# Reading a minibinder's interface with a hydrolase

The starting design is an 88-residue minibinder that lays two helices against its target, a hydrolase. The structures and binding changes described here all come from computation, with nothing measured in the lab.

Target sequence: MTGTSLMPRAMPHAQTITLADGASVAFAQAGSGEPIVLVHGSLCDYRYWEPQFAPLASTHRVLSLSLGHYFPTRELNCALPFSWSAHVQQIAAFIDEVVREPAHVVAHSRGAYLAFHLARRFPDRLRSVTLADPGGAVQGSDAPGVQAAGKDNPLRARAVALIEQGEVDAGLALFVDSVSRPGSWMQSPYGFKTMARDNAHTLRPQMAERMPAFAAHEAGAITVPVLLVGGEKSPSIFHRNIEWLHQRIDGARQMTITGASHGMNLAHPRAFNRAVLDFVNAQGRTRSSGNGM

Starting binder: MSKEEEIEKLIKEFIDTIAYILLRKVSELFERFEKVLKESKKKGMSDEDVEKEFKKIYKEVLKEFLISFKIELKQLIKELEKVLKKED

Folding the sequences together gives this model.
């Protein structure tokens, strides 16, 4: 009998690649079969998906991406613009050049905003898209005291100022608490805090960019299968975004993870992994050529 | 899938998840201890101050693990209850 370890393997270190347009991205990959690309949100990178990586890789080819400017690609991209639209292009190029076949994309928060636009602009690259707590604003949203996007958000502006003054943890706490609950940063695991510190430099350019609100005509044009995943205890902005998108994306599926908040994939990995795999596997049954070699 | 196969799958997934989380927390504990020892040599920390930092780290890591364990156990119980209520 071979003495195989019963312990799960750690996520491998990311490989860096320069895409044809000159942007550098990083990724970790494992497994075989239909590809699943994992796309992080604000302050995160490929390490965000550690609780998803090995479980999904047992049945699929899993690739966890760091977008340009996010750890470990900061220095490689220092001369290139930071923008949501450039990041959408990077995901599409990554699928073309590295994955080399249509993929399932699973994305969180700001990453889900990117994946929505990926599905809109590059549907042929996608087998499906899962949007977990999609960030951004919806067309016509106007709740008092809620959400200013970009440089009009005073909490984000203060967070950036603190980081640039060298008060990095205080600035990160202000941002993280604003997209979760007061005290979320303090209660965050050590590994998450380390990852956020490695990406603190991304908040200034993120604040400077303008991310257009989700538009009804754009949502109505989506033809790629969509799963919307929310946490039961997620901030109300994400519930509103999910409901608004669900009403406007034809055939979109929606689910809520009981007990979860914004970090649903980290805190409730089994429930999140099941939701993703059930959805992804259902797409294979509806395609006659579900052999995604 | 039979009821028995579903139960076995759920239990295996829970065990694998908890084992993974524990492994990652143990690795984190040793990495943070090593970092404290490196800082101690640079800053000349007393043995008492090093011990305080080790205790702080241990308590944080243990708390994080127990929170994760509770969440996953509650999820398992909920899933098993659904399986046990199914008609054959």
């Amino acid at each position: 009998m071979t003495g195989t370890s019963l312990m799960p393997r750690a996520m491998p270190h990311a490989q860096t690649i320069t895409l044809a347009d000159g942007a550098s991205v990083a990724f970790a990959q494992a497994g075989s079969g239909e590809p699943i690309v994992l796309v992080h949100g604000s302050l995160c990178d490929y390490r965000y998906w550690e609780p998803q990586f090995a479980p999904l890789a047992s049945t699929h080819r899993v690739l966890s991406l760091s977008l340009g400017h996010y750890f470990p690609t900061r220095e490689l991209n220092c001369a290139l613009p930071f923008s949501w639209s450039a990041h959408v292009q990077q995901i599409a190029a990554f699928i073309d050049e590295v994955v080399r076949e249509p993929a399932h994309v699973v994305a969180h928060s700001r990453g889900a905003y990117l994946a929505f636009h990926l599905a809109r602009r590059f549907p042929d690259r996608l087998r499906s898209v899962t949007l977990a707590d999609p960030g951004g604003a919806v067309q016509g949203s106007d709740a008092p005291g809620v959400q200013a996007a970009g440089k009009d958000n005073p909490l984000r502006a203060r967070a950036v100022a603190l980081i640039e003054q060298g008060e990095v943890d205080a600035g990160l706490a202000l941002f993280v608490d604003s997209v979760s609950r007061p005290g979320s940063w303090m209660q965050s695991p050590y590994g998450f805090k380390t990852m956020a510190r490695d990406n603190a430099h991304t908040l200034r350019p993120q604040m400077a960019e303008r991310m257009p609100a989700f538009a009804a005509h754009e949502a109505g044009a989506i033809t790629v299968p969509v799963l919307l995943v929310g946490g039961e205890k997620s901030p109300s902005i994400f519930h509103r975004n999910i409901e608004w998108l669900h009403q406007r994306i034809d055939g979109a599926r929606q689910m809520t993870i009981t007990g979860a908040s914004h970090g649903m994939n980290l805190a409730h990995p089994r429930a999140f992994n099941r939701a993703v795999l059930d959805f992804v596997n259902a797409q294979g049954r509806t395609r006659s050529s579900g052999n995604g070699m | 899938m039979s009821k028995e196969e579903e139960i076995e799958k759920l239990i295996k997934e829970f065990i694998d998840t908890i084992a993974y989380i524990l492994l990652r927390k143990v690795s984190e504990l040793f990495e943070r201890f090593e970092k404290v020892l490196k800082e101690s040599k640079k800053k000349g920390m007393s043995d008492e101050d090093v011990e305080k930092e080790f205790k702080k780290i241990y308590k944080e890591v243990l708390k994080e693990f127990l929170i994760s364990f509770k969440i996953e156990l509650k999820q398992l119980i909920k899933e098993l209850e659904k399986v046990l209520k199914k008609e054959d």

On the binder's first helix, E13 forms a salt bridge with target R274, and T17 rests against target R270. Farther along, binder Y20 and R24 meet target E50, while binder E28 and R32 lie against target Y190. On the second helix, E64 touches target P189, I71 sits against target A267 and H268, and E72 and E79 pair with the target's arginines.

Each trial is compared with the baseline, the best design up to that point. All changes are in the binder.

## Trial 1: Y20->L

Q: What happens when this first-helix tyrosine becomes leucine?

A: Y20->L is expected to help, and it enters the baseline. The tyrosine lay against target P8 and E50 and hydrogen-bonded to E50. Leucine keeps only the P8 contact, and binder K78 also loses its hydrogen bond to target T258. Lost contacts do not explain a gain, though a smaller side chain may let the helix settle more comfortably.

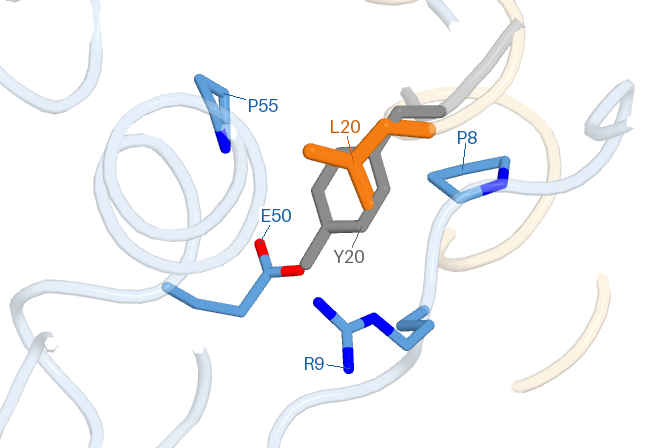
Y20->L near target P8, R9, E50 and P55, with the old side chain in gray, the new one in orange and target residues in blue. Throughout, dashed lines are the polar contacts of just the one model drawn; only those that persist from model to model count as bonds in the text.

## Trial 2: D16->E/L23->K

Q: How does the binder take a longer acid together with a new lysine?

A: D16->E/L23->K is predicted to impair binding severely, so the baseline stays. Both original residues only graze target P8, and the variant has no reliable placement on the target. A charged lysine may suit this nonpolar spot poorly, but the two changes cannot be separated.

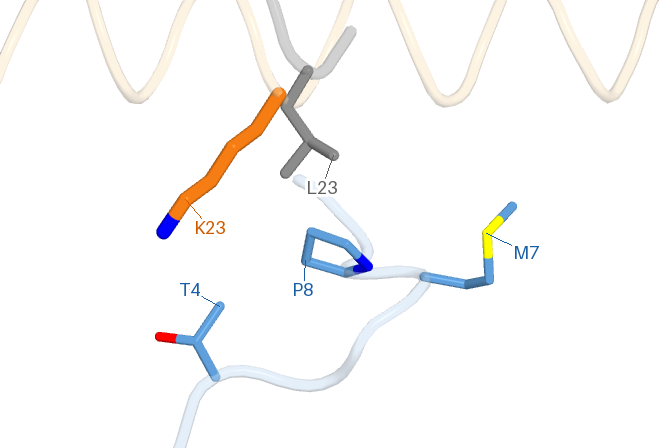
L23->K beside target T4, M7 and P8.

## Trial 3: R32->E/E79->A

Q: What comes of reversing a charge on one helix and removing a charge on the other?

A: R32->E/E79->A is predicted to destabilize the complex greatly and is dropped. In the baseline, binder R32 lies against target Y190 and binder E79 forms a salt bridge with target R270. Glutamate offers the ring a shorter, oppositely charged neighbor, and alanine cannot pair with arginine. Either could account for the lack of a convincing bound model.

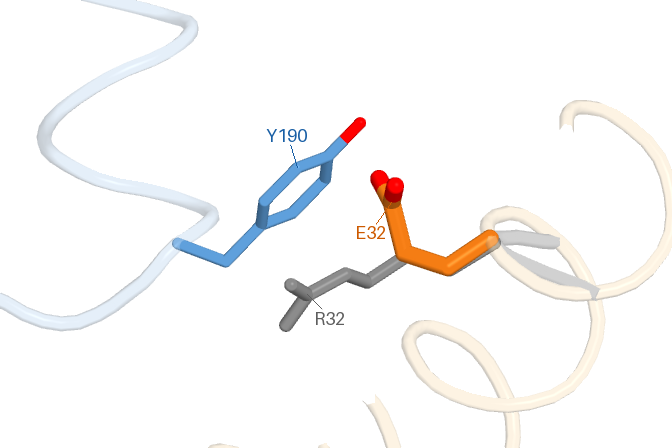
R32->E near target Y190, shown in the baseline's pose.

## Trial 4: F14->M/E28->A

Q: What if a ring becomes a flexible chain and a glutamate is trimmed?

A: F14->M/E28->A is expected to hurt badly, leaving the baseline as it is. Binder F14 only brushes target R270, whereas binder E28 rests on target Y190. Alanine may be too short to reach that ring, and methionine could alter the binder's own packing. With no dependable pose, the cause stays open.

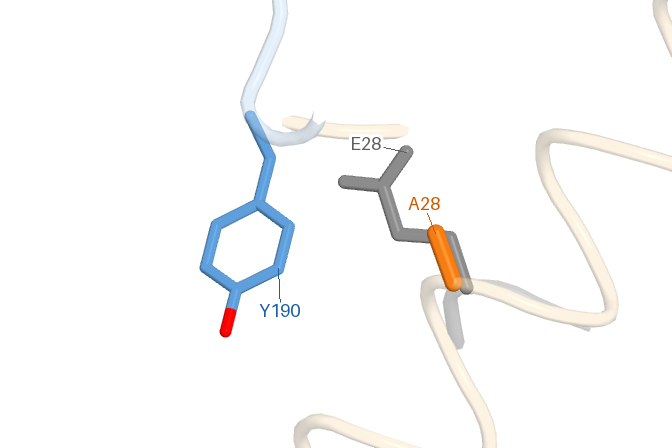
E28->A near target Y190, shown in the baseline's pose.

## Trial 5: E13->R

Q: What does a single charge reversal early in the first helix do?

A: E13->R is expected to reduce affinity sharply and is not kept. The glutamate formed a salt bridge with target R274, and without it the binder finds no clear docking position. Arginine puts a positive charge beside target R270 and R274, probably turning attraction into repulsion.

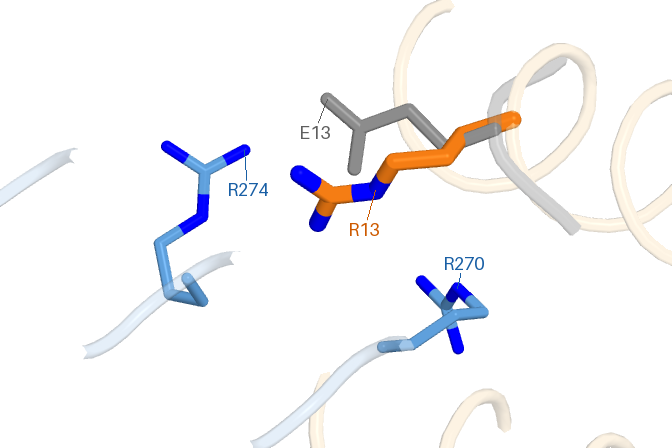
E13->R near target R270 and R274, shown in the baseline's pose.

## Trial 6: L10->I/E13->K

Q: How does lysine fare at position 13, with isoleucine a turn away?

A: L10->I/E13->K is predicted to be strongly deleterious, and the baseline holds. Binder L10 has just a glancing contact with target R270, while lysine at 13 cannot replace the salt bridge to target R274. The binding mode again becomes uncertain. Trial 5 suggests that the charge reversal could be enough, although isoleucine may contribute.

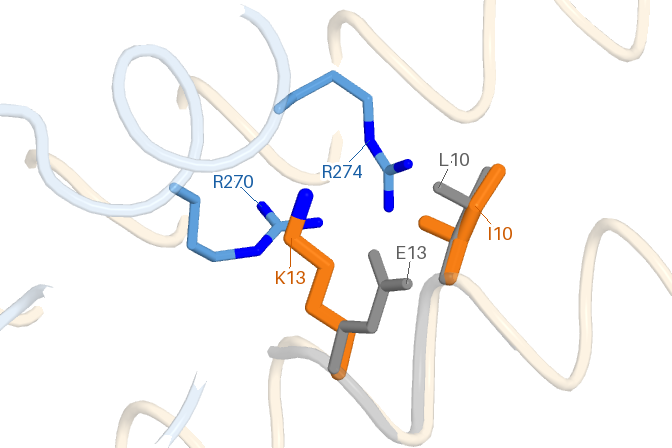
L10->I/E13->K near target R270 and R274, shown in the baseline's pose.

## Trial 7: F14->H/L23->M

Q: What follows from swapping two hydrophobic residues for histidine and methionine?

A: F14->H/L23->M is predicted to impair binding greatly and is set aside. Binder F14 and L23 make only faint contact with target R270 and P8, respectively, which does little to explain why no trustworthy pose emerges. Both positions have now appeared in two unfavorable pairs. They may support the binder's shape, but neither has been changed alone.

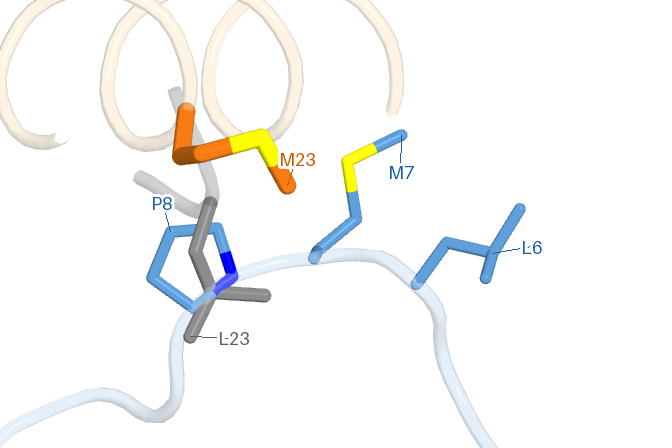
L23->M beside target L6, M7 and P8.

## Trial 8: R24->I

Q: What happens when a long, charged side chain becomes a compact, branched one?

A: R24->I is expected to enhance affinity, and it joins L20 in the baseline. Arginine lay against target E50 and formed a salt bridge with it. Isoleucine gives up that bridge but nestles against target A10, E50 and P51. Alanine and proline offer nonpolar surface, so a snug hydrophobic fit seems to be worth more here than the charge pair.

The contacts adjust elsewhere too. Binder E13 now leans on target R270, and binder E72 trades its packing against target P269 and R270 for a salt bridge with R270. Binder K9 no longer sits close to the like charge of target R274.

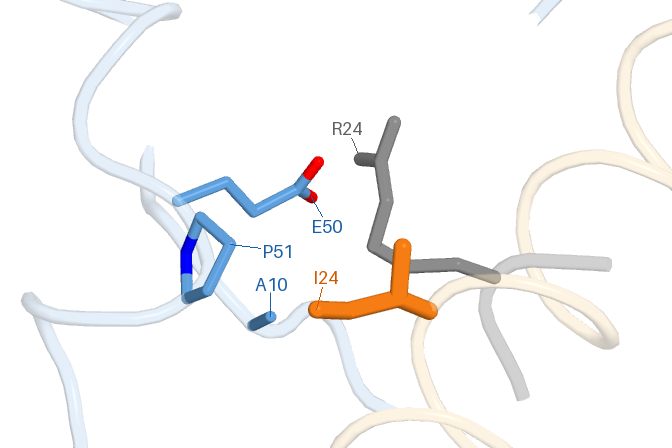
R24->I among target A10, E50 and P51.

## Trial 9: T17->Y/L76->W

Q: What is the effect of adding an aromatic ring to each helix?

A: T17->Y/L76->W is predicted to destabilize the complex severely, so neither change stays. Binder T17 rests against target R270, which binder L76 only skims. The variant yields no credible bound arrangement. One or both large rings may crowd the space around this arginine, where the binder's glutamates also need to reach.

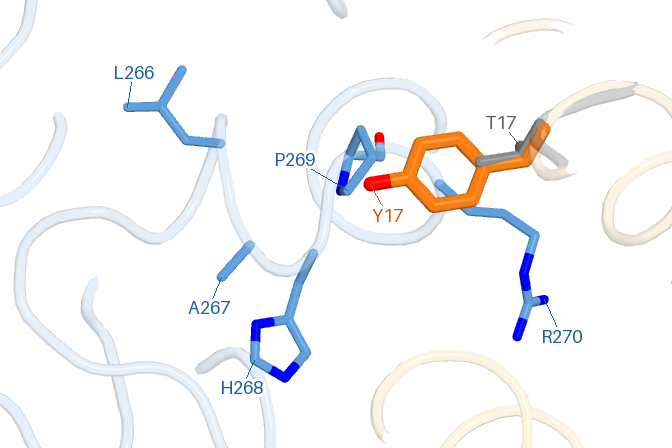
T17->Y near target residues L266 through R270, shown in the baseline's pose.

## Trial 10: E28->F

Q: What does phenylalanine do in place of this glutamate?

A: E28->F is expected to hurt substantially and is discarded. Glutamate lies against target Y190, so an aromatic partner might seem a natural fit, yet the binder can no longer be placed with confidence. The rigid ring may be too bulky, or the site may favor a flexible chain with a polar tip.

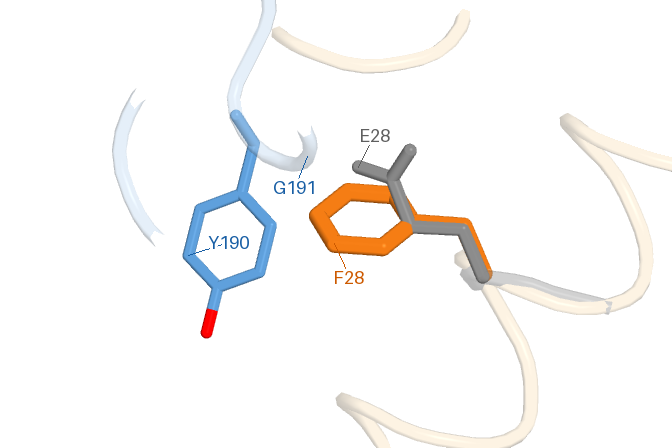
E28->F near target Y190 and G191, shown in the baseline's pose.

## Trial 11: L20->N/E31->D

Q: How does the design respond to asparagine at 20 and a shorter acid at 31?

A: L20->N/E31->D is predicted to be beneficial, and both changes pass into the baseline alongside I24. Leucine had come to lie against target P51 and P55, and asparagine keeps only the P55 contact. Aspartate preserves the salt bridge that binder E31 made with target R9. Elsewhere, binder E72 gains a hydrogen bond to the backbone of target R270.

Position 20 evidently does not need a large hydrophobic group, and the shorter acid may hold its partner with less flexibility. Neither change can be credited alone.

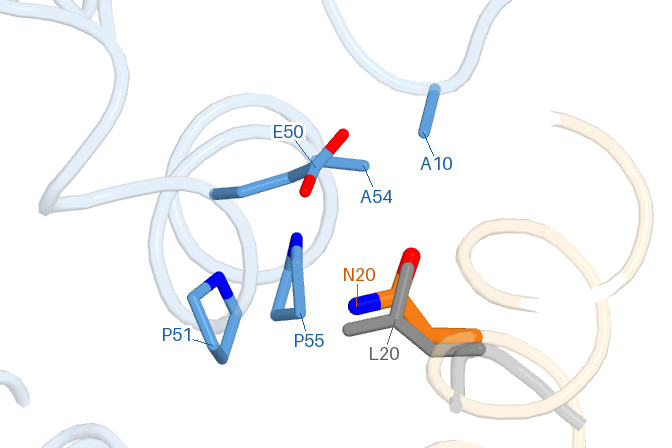
L20->N with target A10, E50, P51, A54 and P55.

## Trial 12: E28->F

Q: How does phenylalanine at 28 behave now that N20 and D31 are in place?

A: E28->F is again predicted to be highly deleterious and is left out. Binder E28 still rests on target Y190, and replacing it again leaves the pose unresolved. The repeat suggests a local mismatch that shortening nearby residue 31 does not relieve.

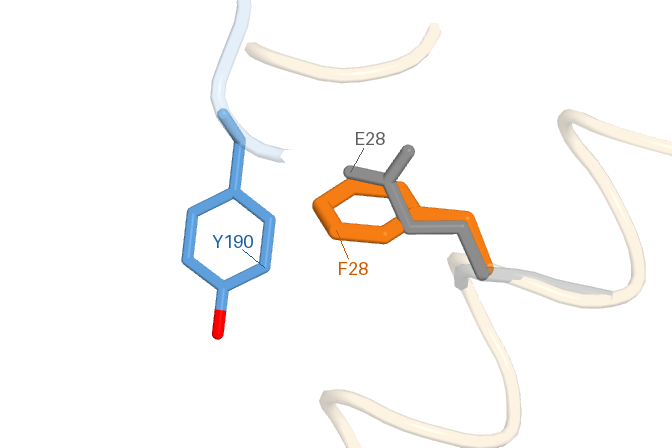
E28->F near target Y190, shown in the baseline's pose.

## Trial 13: R32->E/E79->H

Q: What if glutamate at 32 is paired with histidine at 79?

A: R32->E/E79->H is expected to reduce affinity greatly, and the baseline is unchanged. Binder R32 lies against target Y190, and binder E79 now bridges to both target R270 and R274. Histidine is polar but lacks the negative charge for that role. As in trial 3, no firm pose emerges, and either change could be responsible.

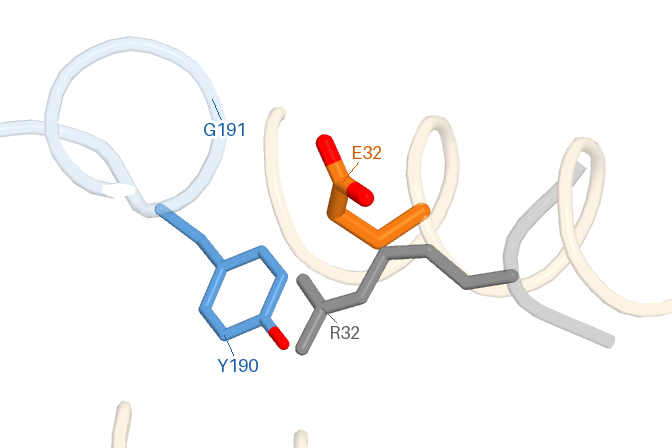
R32->E beside target Y190 and G191.

## Trial 14: E64->D

Q: What does shortening this second-helix acid by one carbon do?

A: E64->D is predicted to impair binding markedly and is not carried forward. Glutamate rested on target P189 and hydrogen-bonded to the backbone of target Y190. Aspartate makes no consistent target contact, and the binder shifts position. Binder L23 and I24 lose touch with target A10, and binder D31 loses its salt bridge with target R9. Since the charge is unchanged, reach is the likely issue.

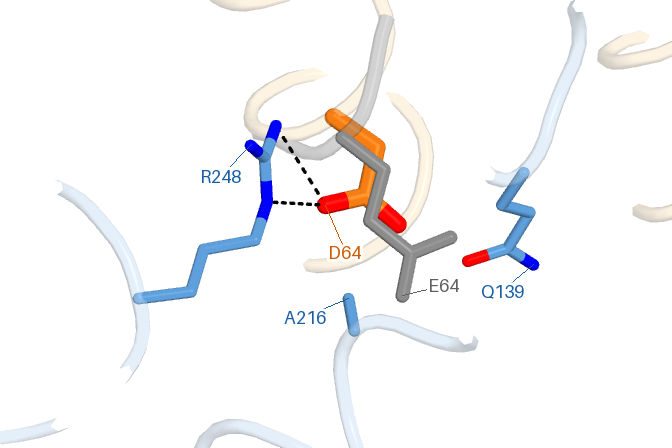
E64->D with target Q139, A216 and R248, the two binders superimposed.

## Trial 15: R32->L

Q: What happens when position 32 alone changes, this time to leucine?

A: R32->L is expected to hurt considerably, so arginine stays. The contact with target Y190 gives way to a complex that cannot be modelled reliably. Arginine's length and flat, positive tip may suit the aromatic ring in a way that neither leucine nor the earlier glutamate can match.

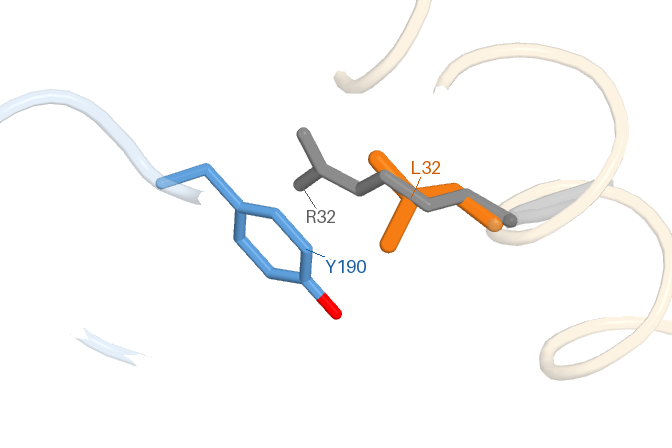
R32->L near target Y190, shown in the baseline's pose.

## Trial 16: I24->Y

Q: How does an aromatic side chain compare with isoleucine at 24?

A: I24->Y is predicted to destabilize the complex greatly and is dropped. Isoleucine fits against target A10 and E50, while the tyrosine variant has no well-defined pose. Isoleucine has now outperformed both arginine and tyrosine, suggesting a space suited to a compact nonpolar group.

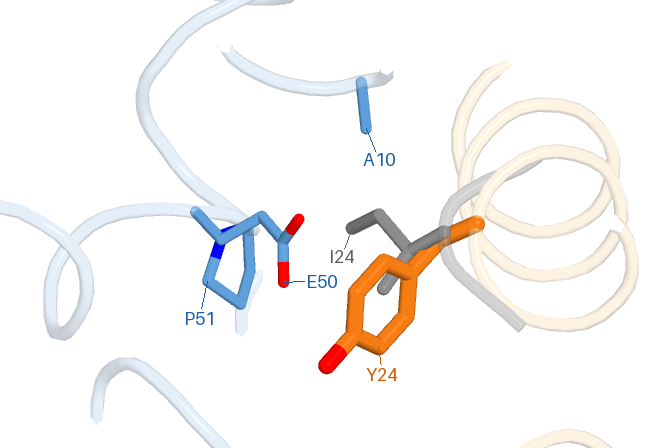
I24->Y near target A10, E50 and P51, shown in the baseline's pose.

## Trial 17: E79->M

Q: What does an uncharged chain of similar length do at 79?

A: E79->M is expected to reduce affinity steeply, and the baseline stands. Methionine has the reach but cannot form glutamate's salt bridges with target R270 and R274, and the binder's placement becomes uncertain. This single change points to the negative charge as the important feature, consistent with the earlier alanine and histidine variants.

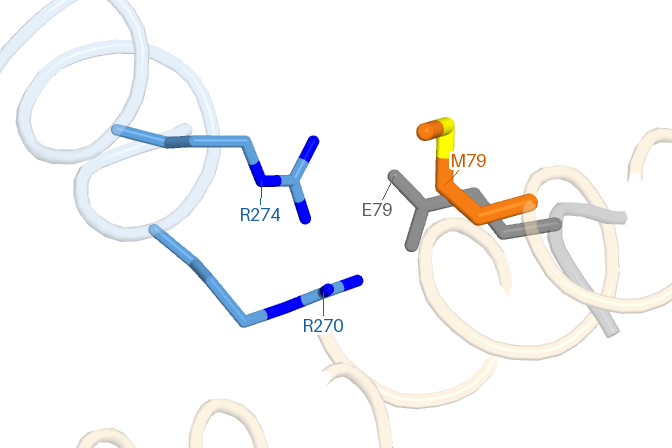
E79->M near target R270 and R274, shown in the baseline's pose.

## The resulting design

The best design comes from trial 11 and differs from the start by Y20->N/R24->I/E31->D. It is predicted to bind far better than the starting binder, with a confidently modelled interface.

Final binder: MSKEEEIEKLIKEFIDTIANILLIKVSELFDRFEKVLKESKKKGMSDEDVEKEFKKIYKEVLKEFLISFKIELKQLIKELEKVLKKED

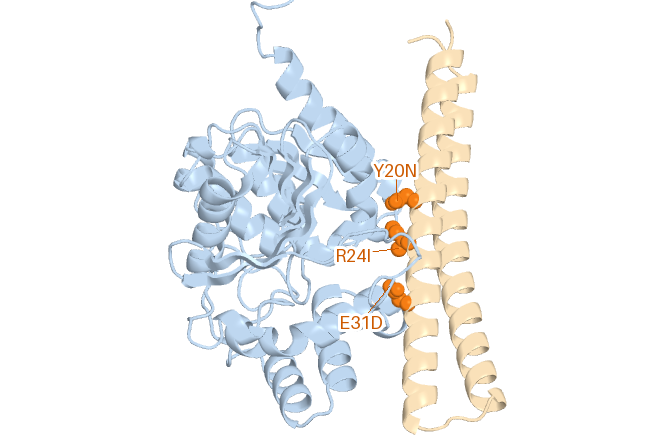
The whole final complex, with the target in pale blue, the binder in pale orange and side chains that differ from the start as orange spheres.

## What this target wants

The predictions favor acids facing target R270 and R274. Binder E13, E72 and E79 supply them, and single changes support the importance of E13 and E79. Binder T17 and I71 add packing against target R270 and H268, respectively.

Around target P189 and Y190, the predictions favor long, flexible, polar side chains: binder E28, R32 and E64. Reach appears especially important at 64, where glutamate meets the target's backbone.

Along the target's N-terminal stretch and the helix carrying E50, compact side chains do well: isoleucine at binder position 24, and leucine or asparagine in place of tyrosine at 20. Binder L23 and F30 cover nonpolar surface on target M7, P8 and A10, while an acid at binder position 31 pairs with target R9.

The predictions argue against a positive charge at binder position 13, a neutral residue at 79, a shorter acid at 64, leucine at 32, and aromatic rings at 24 or 28. Changes at 14 and 23, and added bulk at 17 and 76, also call for caution, though that evidence comes only from paired changes.